# Mutating a minibinder against 2-hydroxychromene-2-carboxylate isomerase

The target was 2-hydroxychromene-2-carboxylate isomerase from Pseudomonadota.

Target sequence: MKTIDCYYSVRSVYAYFGAPRITALAERFGRRLRHRPIDLSQVVPAAGSLPFAQRSPTLRDYQFGRELERWSEWLGMPVILEPVHHYGDRDLPSGLLLAAQDAGVDVDALSAAMLTALWRDDRDIADRAVLAQIAHEVGIDAAPLLERALHPDVQAEFAACTADAIRLGVLGSPTYVVDGELFYGQDRLMFVERQLERPFGRGTTAA

Starting binder sequence: SLANRPDPADTAKKVLENPDLSKEIRKKLIKALAKFLKERRETGADDGDGEDSEELRALDEELRRAIREAMFENDGAF

Structure prediction before any mutation:
């Protein structure tokens, strides 16, 4: 089964907005989602963009204020605009996601639940006990996965996701990769759908 | 309607419990919180009369900007 590779931060609000639609597209087109959690603190500067903390208040107000309100209303998806738990350890939740994927459990459900827990419910996804509750809520036994989440091999896999994103030219979160072509943003899912139906043509060289 | 903005003072107080905030961000957040709380007390904004509260609305936005800056301090940082 071919994949759709999803590069995203576990803390990304735009990954939260995109999760239902990319999951539905993967199912509709017989694709498996391959989850690739990334460390945006490395990816964003490597793409030549300012880290979020260094962007202007005007840009942050637009991207993480007013646009969140519009996307929430447009999609019918609840969101907390200023969740208290947006900061915190990314290694544990990213490792849990990768351990779950490696074990072959329902990683699509776990990913969506984790993003929802932060952005709808303001739950602390850096907390081990909270992550165990999230996994339980989607029918996943978290204990063996959480034991592996910080294992050097799983953390090396997390680092490799970040390194691969930089090598591929991922610009930010979320980025969906369909047959080697990158689509940056949940607001490009109509292009992901079109690529799945019929790949976009490329410019031609006249003879 | 689906986008929720919790009380910004409650949010700011919880964010200030984060031990990893830089001194600069913590100072900005404390200052914005203090200004907002002072204005909210002076206007009695708990009664819901927002028309007389343009200054409170401006301070609300300033406080929410400080909260967002704190949220993103460690996201994308070097």
């Amino acid at each position: 089964m071919k994949t759709i590779d999803c590069y995203y931060s576990v803390r990304s609000v735009y990954a939260y907005f995109g999760a239902p639609r990319i999951t539905a597209l993967a199912e509709r087109f017989g694709r498996r989602l391959r989850h690739r959690p990334i460390d945006l603190s490395q990816v964003v500067p490597a793409a030549g963009s300012l880290p979020f903390a260094q962007r202007s208040p005007t840009l942050r107000d637009y991207q993480f204020g007013r646009e969140l309100e519009r996307w929430s209303e447009w999609l019918g998806m609840p969101v907390i605009l200023e969740p208290v738990h947006h900061y915190g350890d990314r290694d544990l939740p990213s490792g849990l996601l990768l351990a779950a994927q490696d074990a072959g459990v329902d990683v699509d459900a776990l990913s969506a639940a984790m993003l929802t827990a932060l952005w709808r419910d303001d739950r602390d996804i850096a907390d081990r006990a909270v992550l165990a509750q999230i996994a339980h809520e989607v029918g996943i036994d978290a204990a063996p996965l959480l034991e592996r989440a910080l294992h050097p091999d799983v953390q090396a896999e997390f680092a490799a996701c970040t390194a691969d994103a930089i090598r591929l030219g991922v610009l930010g979160s979320p980025t969906y990769v369909v047959d080697g072509e990158l689509f940056y943003g949940q607001d490009r899912l109509m292009f992901v759908e079109r690529q799945l139906e019929r790949p976009f043509g490329r410019g031609t060289t006249a003879a | 309607s689906l986008a929720n903005r919790p009380d910004p003072a409650d949010t700011a107080k919880k964010v200030l419990e984060n031990p990893d905030l830089s001194k600069e961000i913590r100072k900005k957040l404390i200052k914005a919180l203090a200004k907002f709380l002072k204005e909210r007390r002076e206007t009695g904004a708990d009664d819901g009369d927002g028309e007389d509260s343009e200054e409170l609305r401006a301070l609300d936005e300033e406080l929410r900007r400080a909260i967002r800056e704190a949220m993103f301090e460690n996201d994308g940082a070097f």

All structures, and the effect of every mutation, were inferred by computation rather than measured.

1. Relative to the parent sequence (the best binder so far, here the starting one), N4L+F78A left the predicted association with the target essentially unchanged. Binder loop residue 4 hydrogen-bonded to target V79 and L81 through backbone atoms, which leucine supplied just as asparagine had. Binder F78 had no stable contact to lose, and alanine only grazed target S41. Although binder D75 gained a hydrogen bond to target H86, the parent sequence was retained.

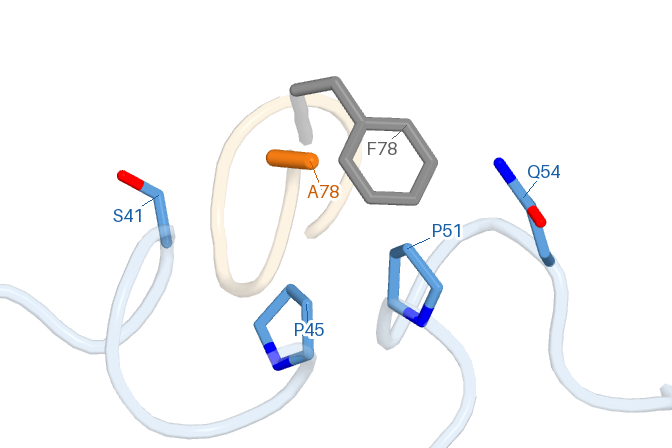
F78A with target S41, P45, P51 and Q54, the old side chain in gray, the new one in orange and the target's residues in blue. Here and below, any dashes link polar atoms that lie close in one sampled model; only those that persist from model to model count as bonds in the text.

2. Against the parent sequence, K14F was predicted to lose on binding. K14, in the binder's first helix, had packed against target V84. With phenylalanine, the candidate could not be placed reliably on the target. A rigid ring may have fitted this spot less well than the flexible lysine chain, even beside a hydrophobic valine.

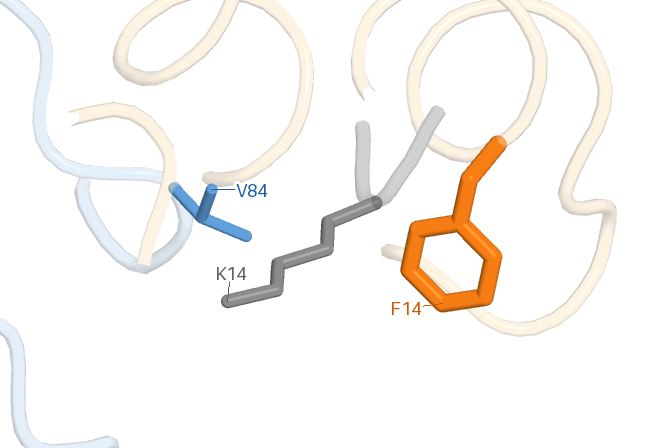
K14F laid onto the earlier design's pose, with target V84.

3. The predicted verdict on L2K+R64S was much worse. Binder loop residue L2 had rested on target G76, M77 and P78, while R64, in the third helix, had formed a salt bridge with target E82. The candidate put a charge against a largely nonpolar patch and removed one from an ion pair. Either could explain why no dependable binding arrangement emerged.

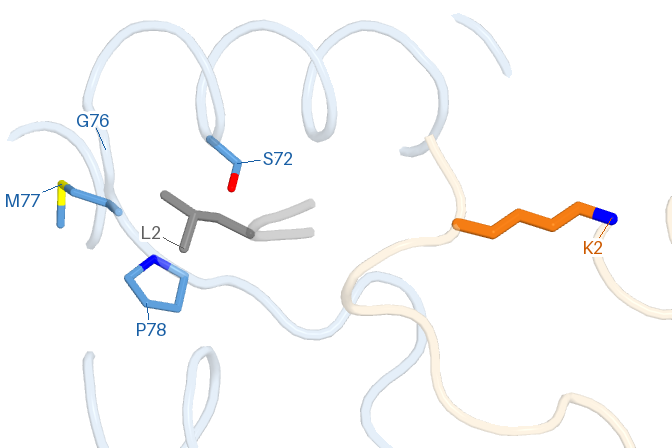
L2K laid onto the earlier design's pose, with target S72, G76, M77 and P78.

4. E73M+F78M did not appreciably alter the modelled association. Binder loop residue 73 only brushed target A53, whether as glutamate or methionine, and residue 78 made no persistent contact before or after. The methionines apparently found little surface to cover, and neither was carried forward.

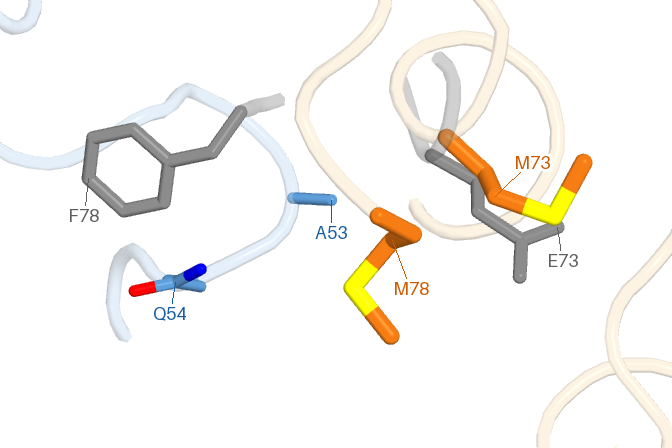
E73M+F78M with target A53 and Q54, the old binder laid onto the new pose.

5. E69R+G76Q was expected to bind less well than the parent sequence, and its position on the target was uncertain. Binder E69, in the third helix, had packed against target R60, so arginine would have set two positive charges together. Binder G76 had lightly touched target L40, S41, P51 and F52, where glutamine may have crowded the loop. The two effects could not be separated.

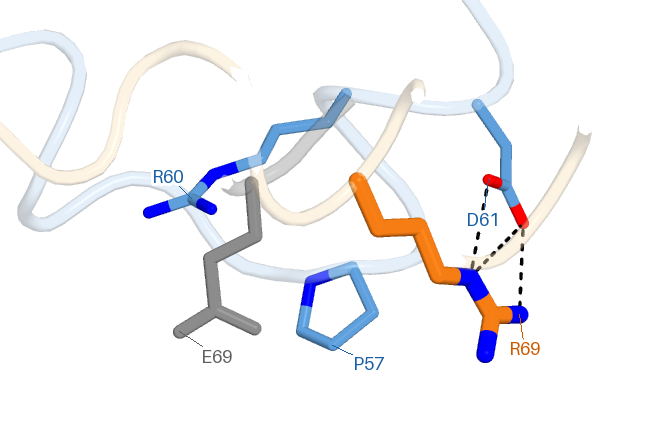
E69R with target P57, R60 and D61.

6. In a word, the prediction for T11H was worse. Binder T11, in the first helix, had shared target V84 with binder K14. The histidine candidate yielded no reliable model of the complex, suggesting that a larger, polar ring was a poor substitute for compact threonine against this valine.

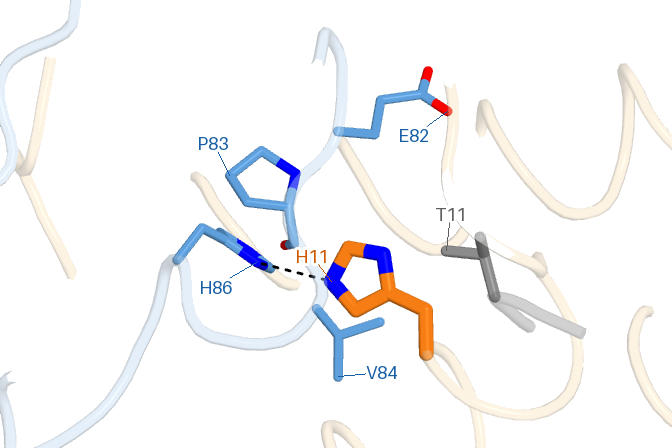
T11H with target E82, P83, V84 and H86.

7. Relative to the parent sequence, F72Y strengthened the predicted association. In the binder's third helix, tyrosine preserved the packing of phenylalanine against the target's aromatic F52, F64 and H86. The gains appeared nearby: the backbone of binder G76 hydrogen-bonded to target R55, and binder A77 packed against target F52 and F64. The added hydroxyl showed no hydrogen bond to the target, so it may have helped indirectly by settling the terminal loop. This candidate became the parent sequence.

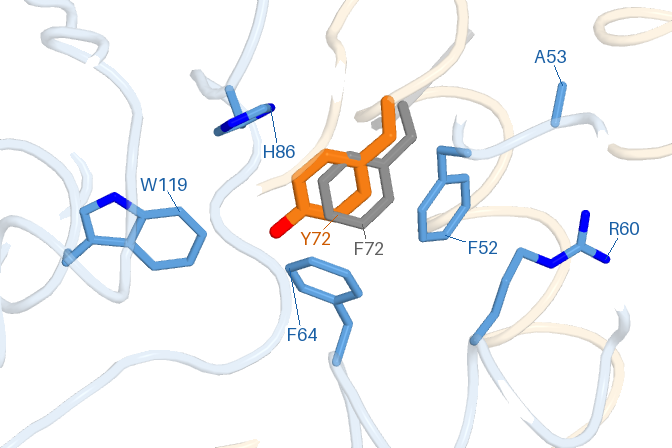
F72Y with target F52, A53, R60, F64, H86 and W119.

8. Against the new parent sequence, L2F+R5Y was predicted to lose heavily on binding, and it had no well-defined placement. In the binder's opening loop, L2 had covered target G76, M77 and P78, while R5 had packed on target L81 and paired with target E82. Tyrosine could not replace that salt bridge, and phenylalanine may have been too bulky at position 2.

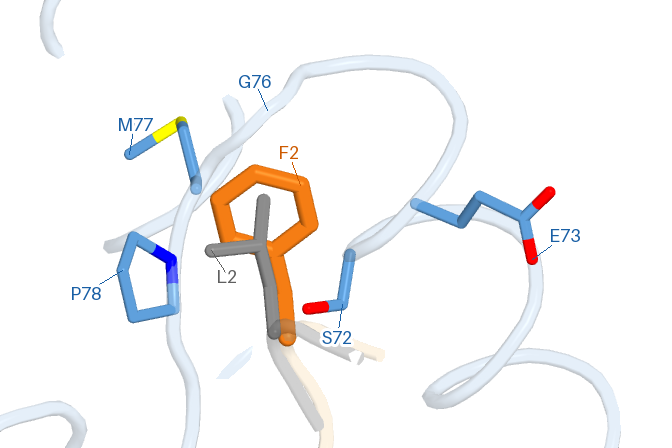
L2F with target S72, E73, G76, M77 and P78.

9. The computed outcome of N18T+N74L was much worse. Both mutations lay in binder loops, where N18 had packed against target Y87 and the backbone of N74 had hydrogen-bonded to target R90. Threonine may have lacked the reach, or leucine may have disfavored a loop shape that asparagine allowed. Without a trustworthy model of the complex, the cause remained open.

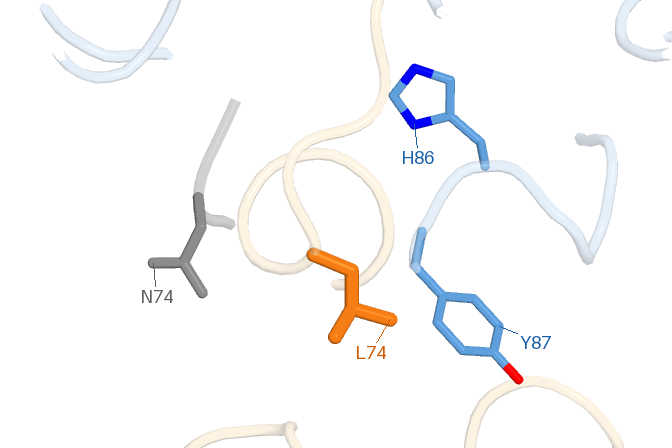
N74L laid onto the earlier design's pose, with target H86 and Y87.

10. R64L+I67V greatly weakened the predicted association, leaving the binder's placement unresolved. Both third-helix residues had met target E82, R64 through a salt bridge and I67 through packing. Leucine removed the charge and valine shortened the packing side chain, so the candidate probably undermined the same contact in two ways.

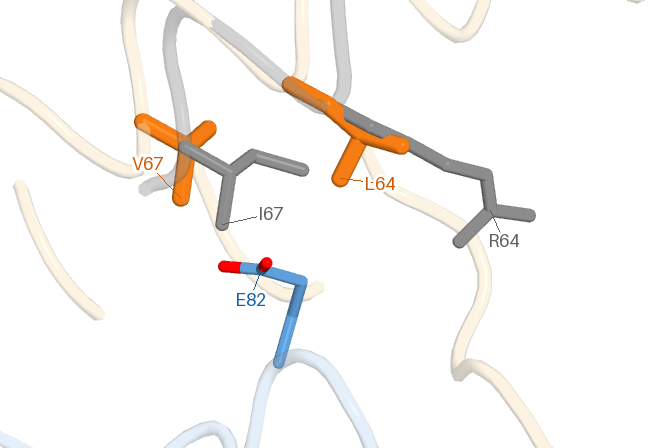
R64L+I67V with target E82.

11. R5W+D75Q was expected to fall far behind the parent sequence in binding. Binder R5 had formed a salt bridge with target E82. Binder D75, in the terminal loop, had formed another with target R11, besides packing against and hydrogen-bonding to target H86. Two neutral replacements forfeited both ion pairs, a plausible reason that no convincing complex was obtained.

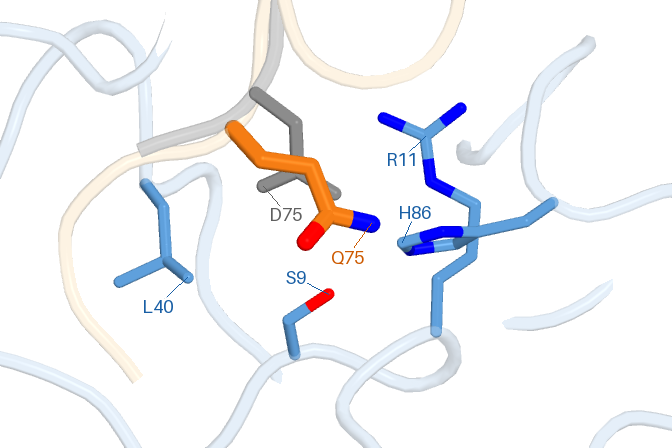
D75Q with target S9, R11, L40 and H86.

12. For R64Q+F78L, the prediction was much worse, with no secure position on the target. Glutamine could not sustain the salt bridge from binder R64 to target E82. Binder F78, which in this parent sequence packed against target Y14, Q63, F64 and Y184, also lost its ring. All three candidates lacking R64 had now fared very poorly, which implicated the charge, although each carried a second mutation.

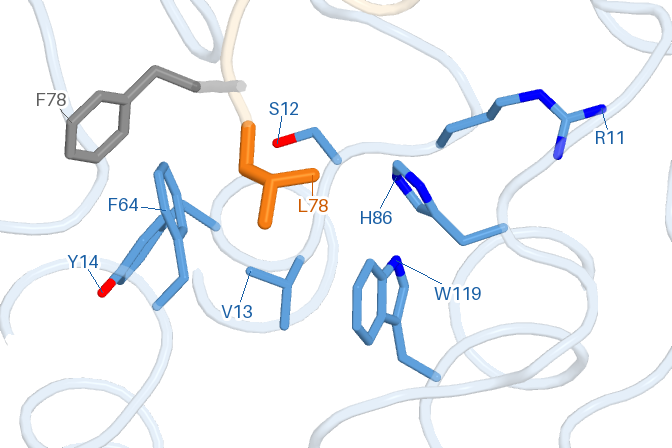
F78L with target R11, S12, V13, Y14, F64, H86 and W119.

13. Relative to the parent sequence, N4Q+F78S strengthened the modelled association. Binder Q4 kept the backbone hydrogen bonds to target V79 and L81 and added packing on target I80. Binder S78 gave up the contacts of phenylalanine, instead touching target G172 and hydrogen-bonding to the backbone of target S173. A small polar residue apparently suited that loop, though neither mutation was tested alone. Both were carried forward.

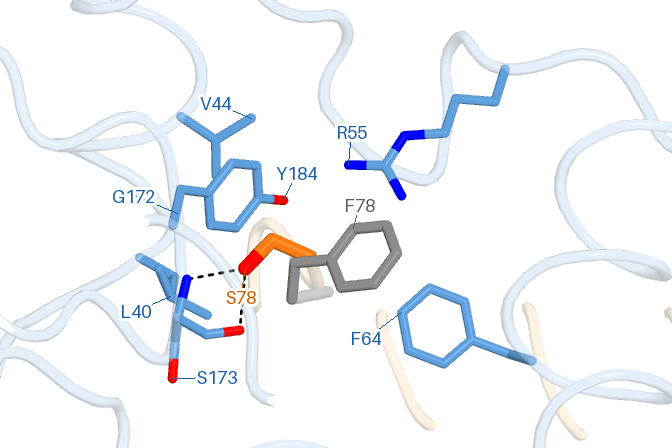
F78S with target L40, V44, R55, F64, G172, S173 and Y184.

14. Against that parent sequence, P6L+N18R was predicted to win on binding. The two binder loop positions kept their partners, L6 packing on target I80 and R18 on target Y87. Leucine suits an aliphatic neighbor, and the long arginine side chain can lie along an aromatic ring. Elsewhere, binder A3 gained packing on target L81, and binder M71 on target W119. The credit could not be divided, and the pair entered the parent sequence together.

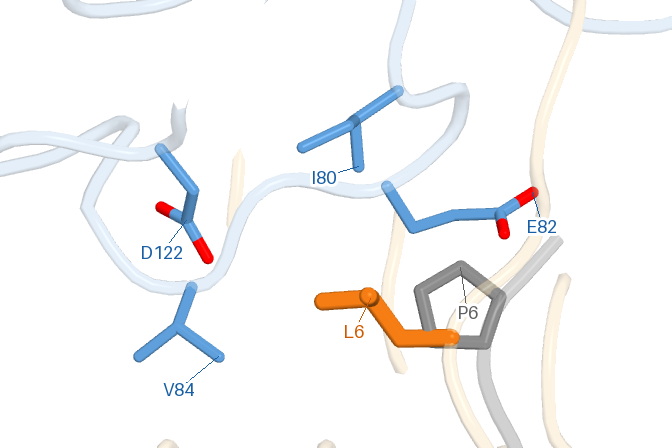
P6L with target I80, E82, V84 and D122.

15. The predicted verdict on Q4I+I67L was much worse. Binder I4 retained the backbone bonds to target V79 and L81 and packed on target I80. Binder L67, however, no longer held the contact that isoleucine had made with target E82, and binder M71 lost target W119. These losses pointed toward position 67, where the branching of isoleucine may have mattered more than hydrophobicity alone.

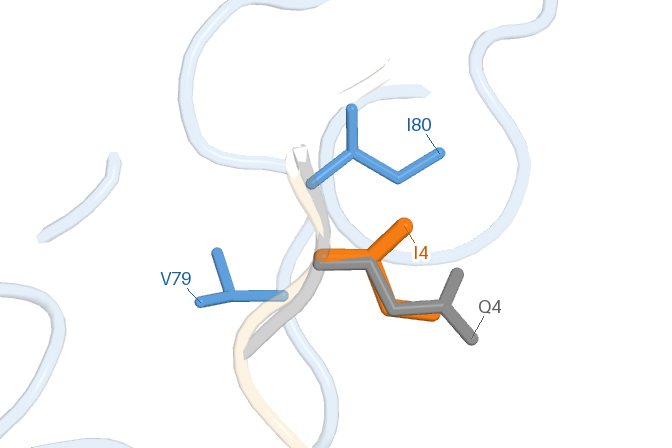
Q4I with target V79 and I80.

16. G76F weakened the predicted association relative to the parent sequence. The new ring in the binder's terminal loop packed against target L40, S41, V44, P45 and P51, but the backbone bond from glycine to target R55 disappeared. Binder M71, N74 and A77 also lost contacts with target W119, R90 and F52, respectively. Making room for a side chain probably displaced the loop, at a cost that the added packing did not repay.

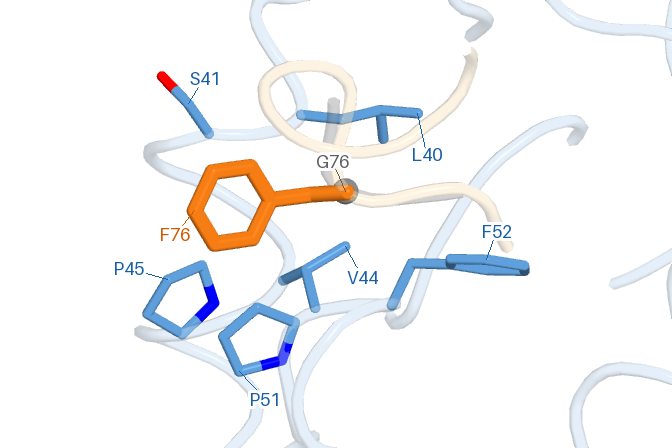
G76F with target L40, S41, V44, P45, P51 and F52.

17. Against the parent sequence, L2P+Q4I was expected to tie on binding, and it was not adopted. Binder P2 kept the packing on target G76 and P78 and the backbone bond to target V79, while adding contacts with target S72, E73 and M77. Binder I4 preserved its backbone bonds, but binder R5 lost its salt bridge to target E82. Gains and losses may have cancelled. That Q4I was tolerated here cast further suspicion on I67L in candidate 15.

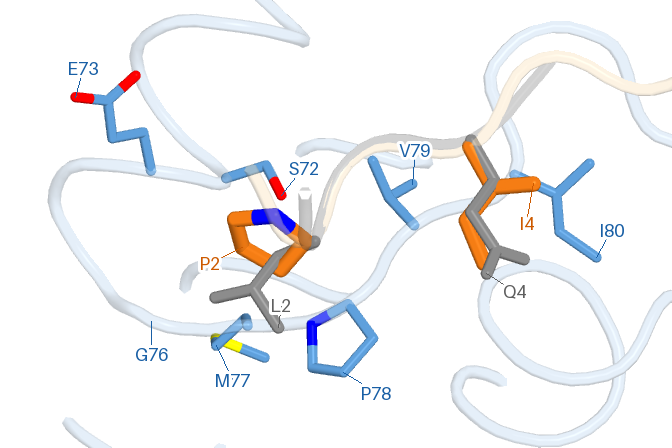
L2P+Q4I with target S72, E73, G76, M77, P78, V79 and I80.

18. In a word, the prediction for L2P+T11V was neutral. Binder P2 packed on target S72, E73 and P78 and retained the backbone bond to target V79. Binder V11 met target V84 as threonine had. Valine resembles threonine in shape, whereas histidine does not, so size probably mattered more here than the hydroxyl. The parent sequence was retained.

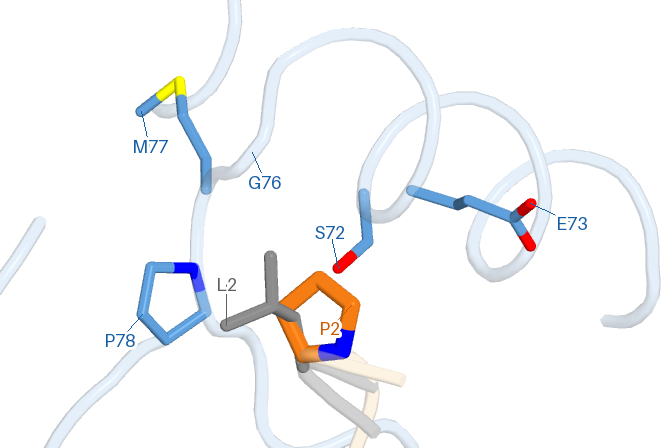
L2P with target S72, E73, G76, M77 and P78.

The best design overall was candidate 14, which carried N4Q+P6L+N18R+F72Y+F78S and was predicted to bind far better than the starting binder, with a confidently modelled interface.

Final binder sequence: SLAQRLDPADTAKKVLERPDLSKEIRKKLIKALAKFLKERRETGADDGDGEDSEELRALDEELRRAIREAMYENDGAS

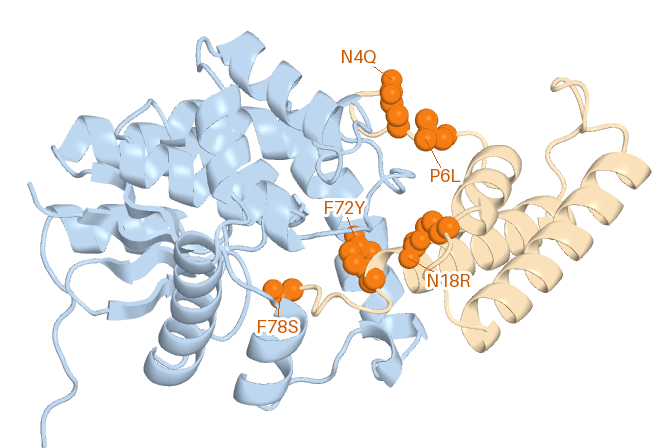
The whole final complex, with the target in pale blue, the binder in pale orange and the side chains that differ from the start as orange spheres.

The predictions favored a binder that engaged the target with its opening loop, third helix and terminal loop together. The opening loop supplied backbone hydrogen bonds to target V79 and L81, accepting several side chains at position 4 and leucine or proline at position 2. Binder R5, R64 and R68 paired with target E82, while binder R65 and R68 paired with target D61 and binder E69 with target R60. Binder I67 and M71 added packing around target E82 and H86, and tyrosine was preferred to phenylalanine at position 72, against target F52, F64 and H86.

In the terminal loop, the predictions favored glycine at position 76 and, in combination with Q4, serine at position 78. At target V84 they favored a compact residue at position 11 and lysine at position 14, while L6 and R18 together suited target I80 and Y87. They argued against rings at binder positions 11, 14 and 76 and, less directly because those mutations came in pairs, against removing the interface charges or replacing I67.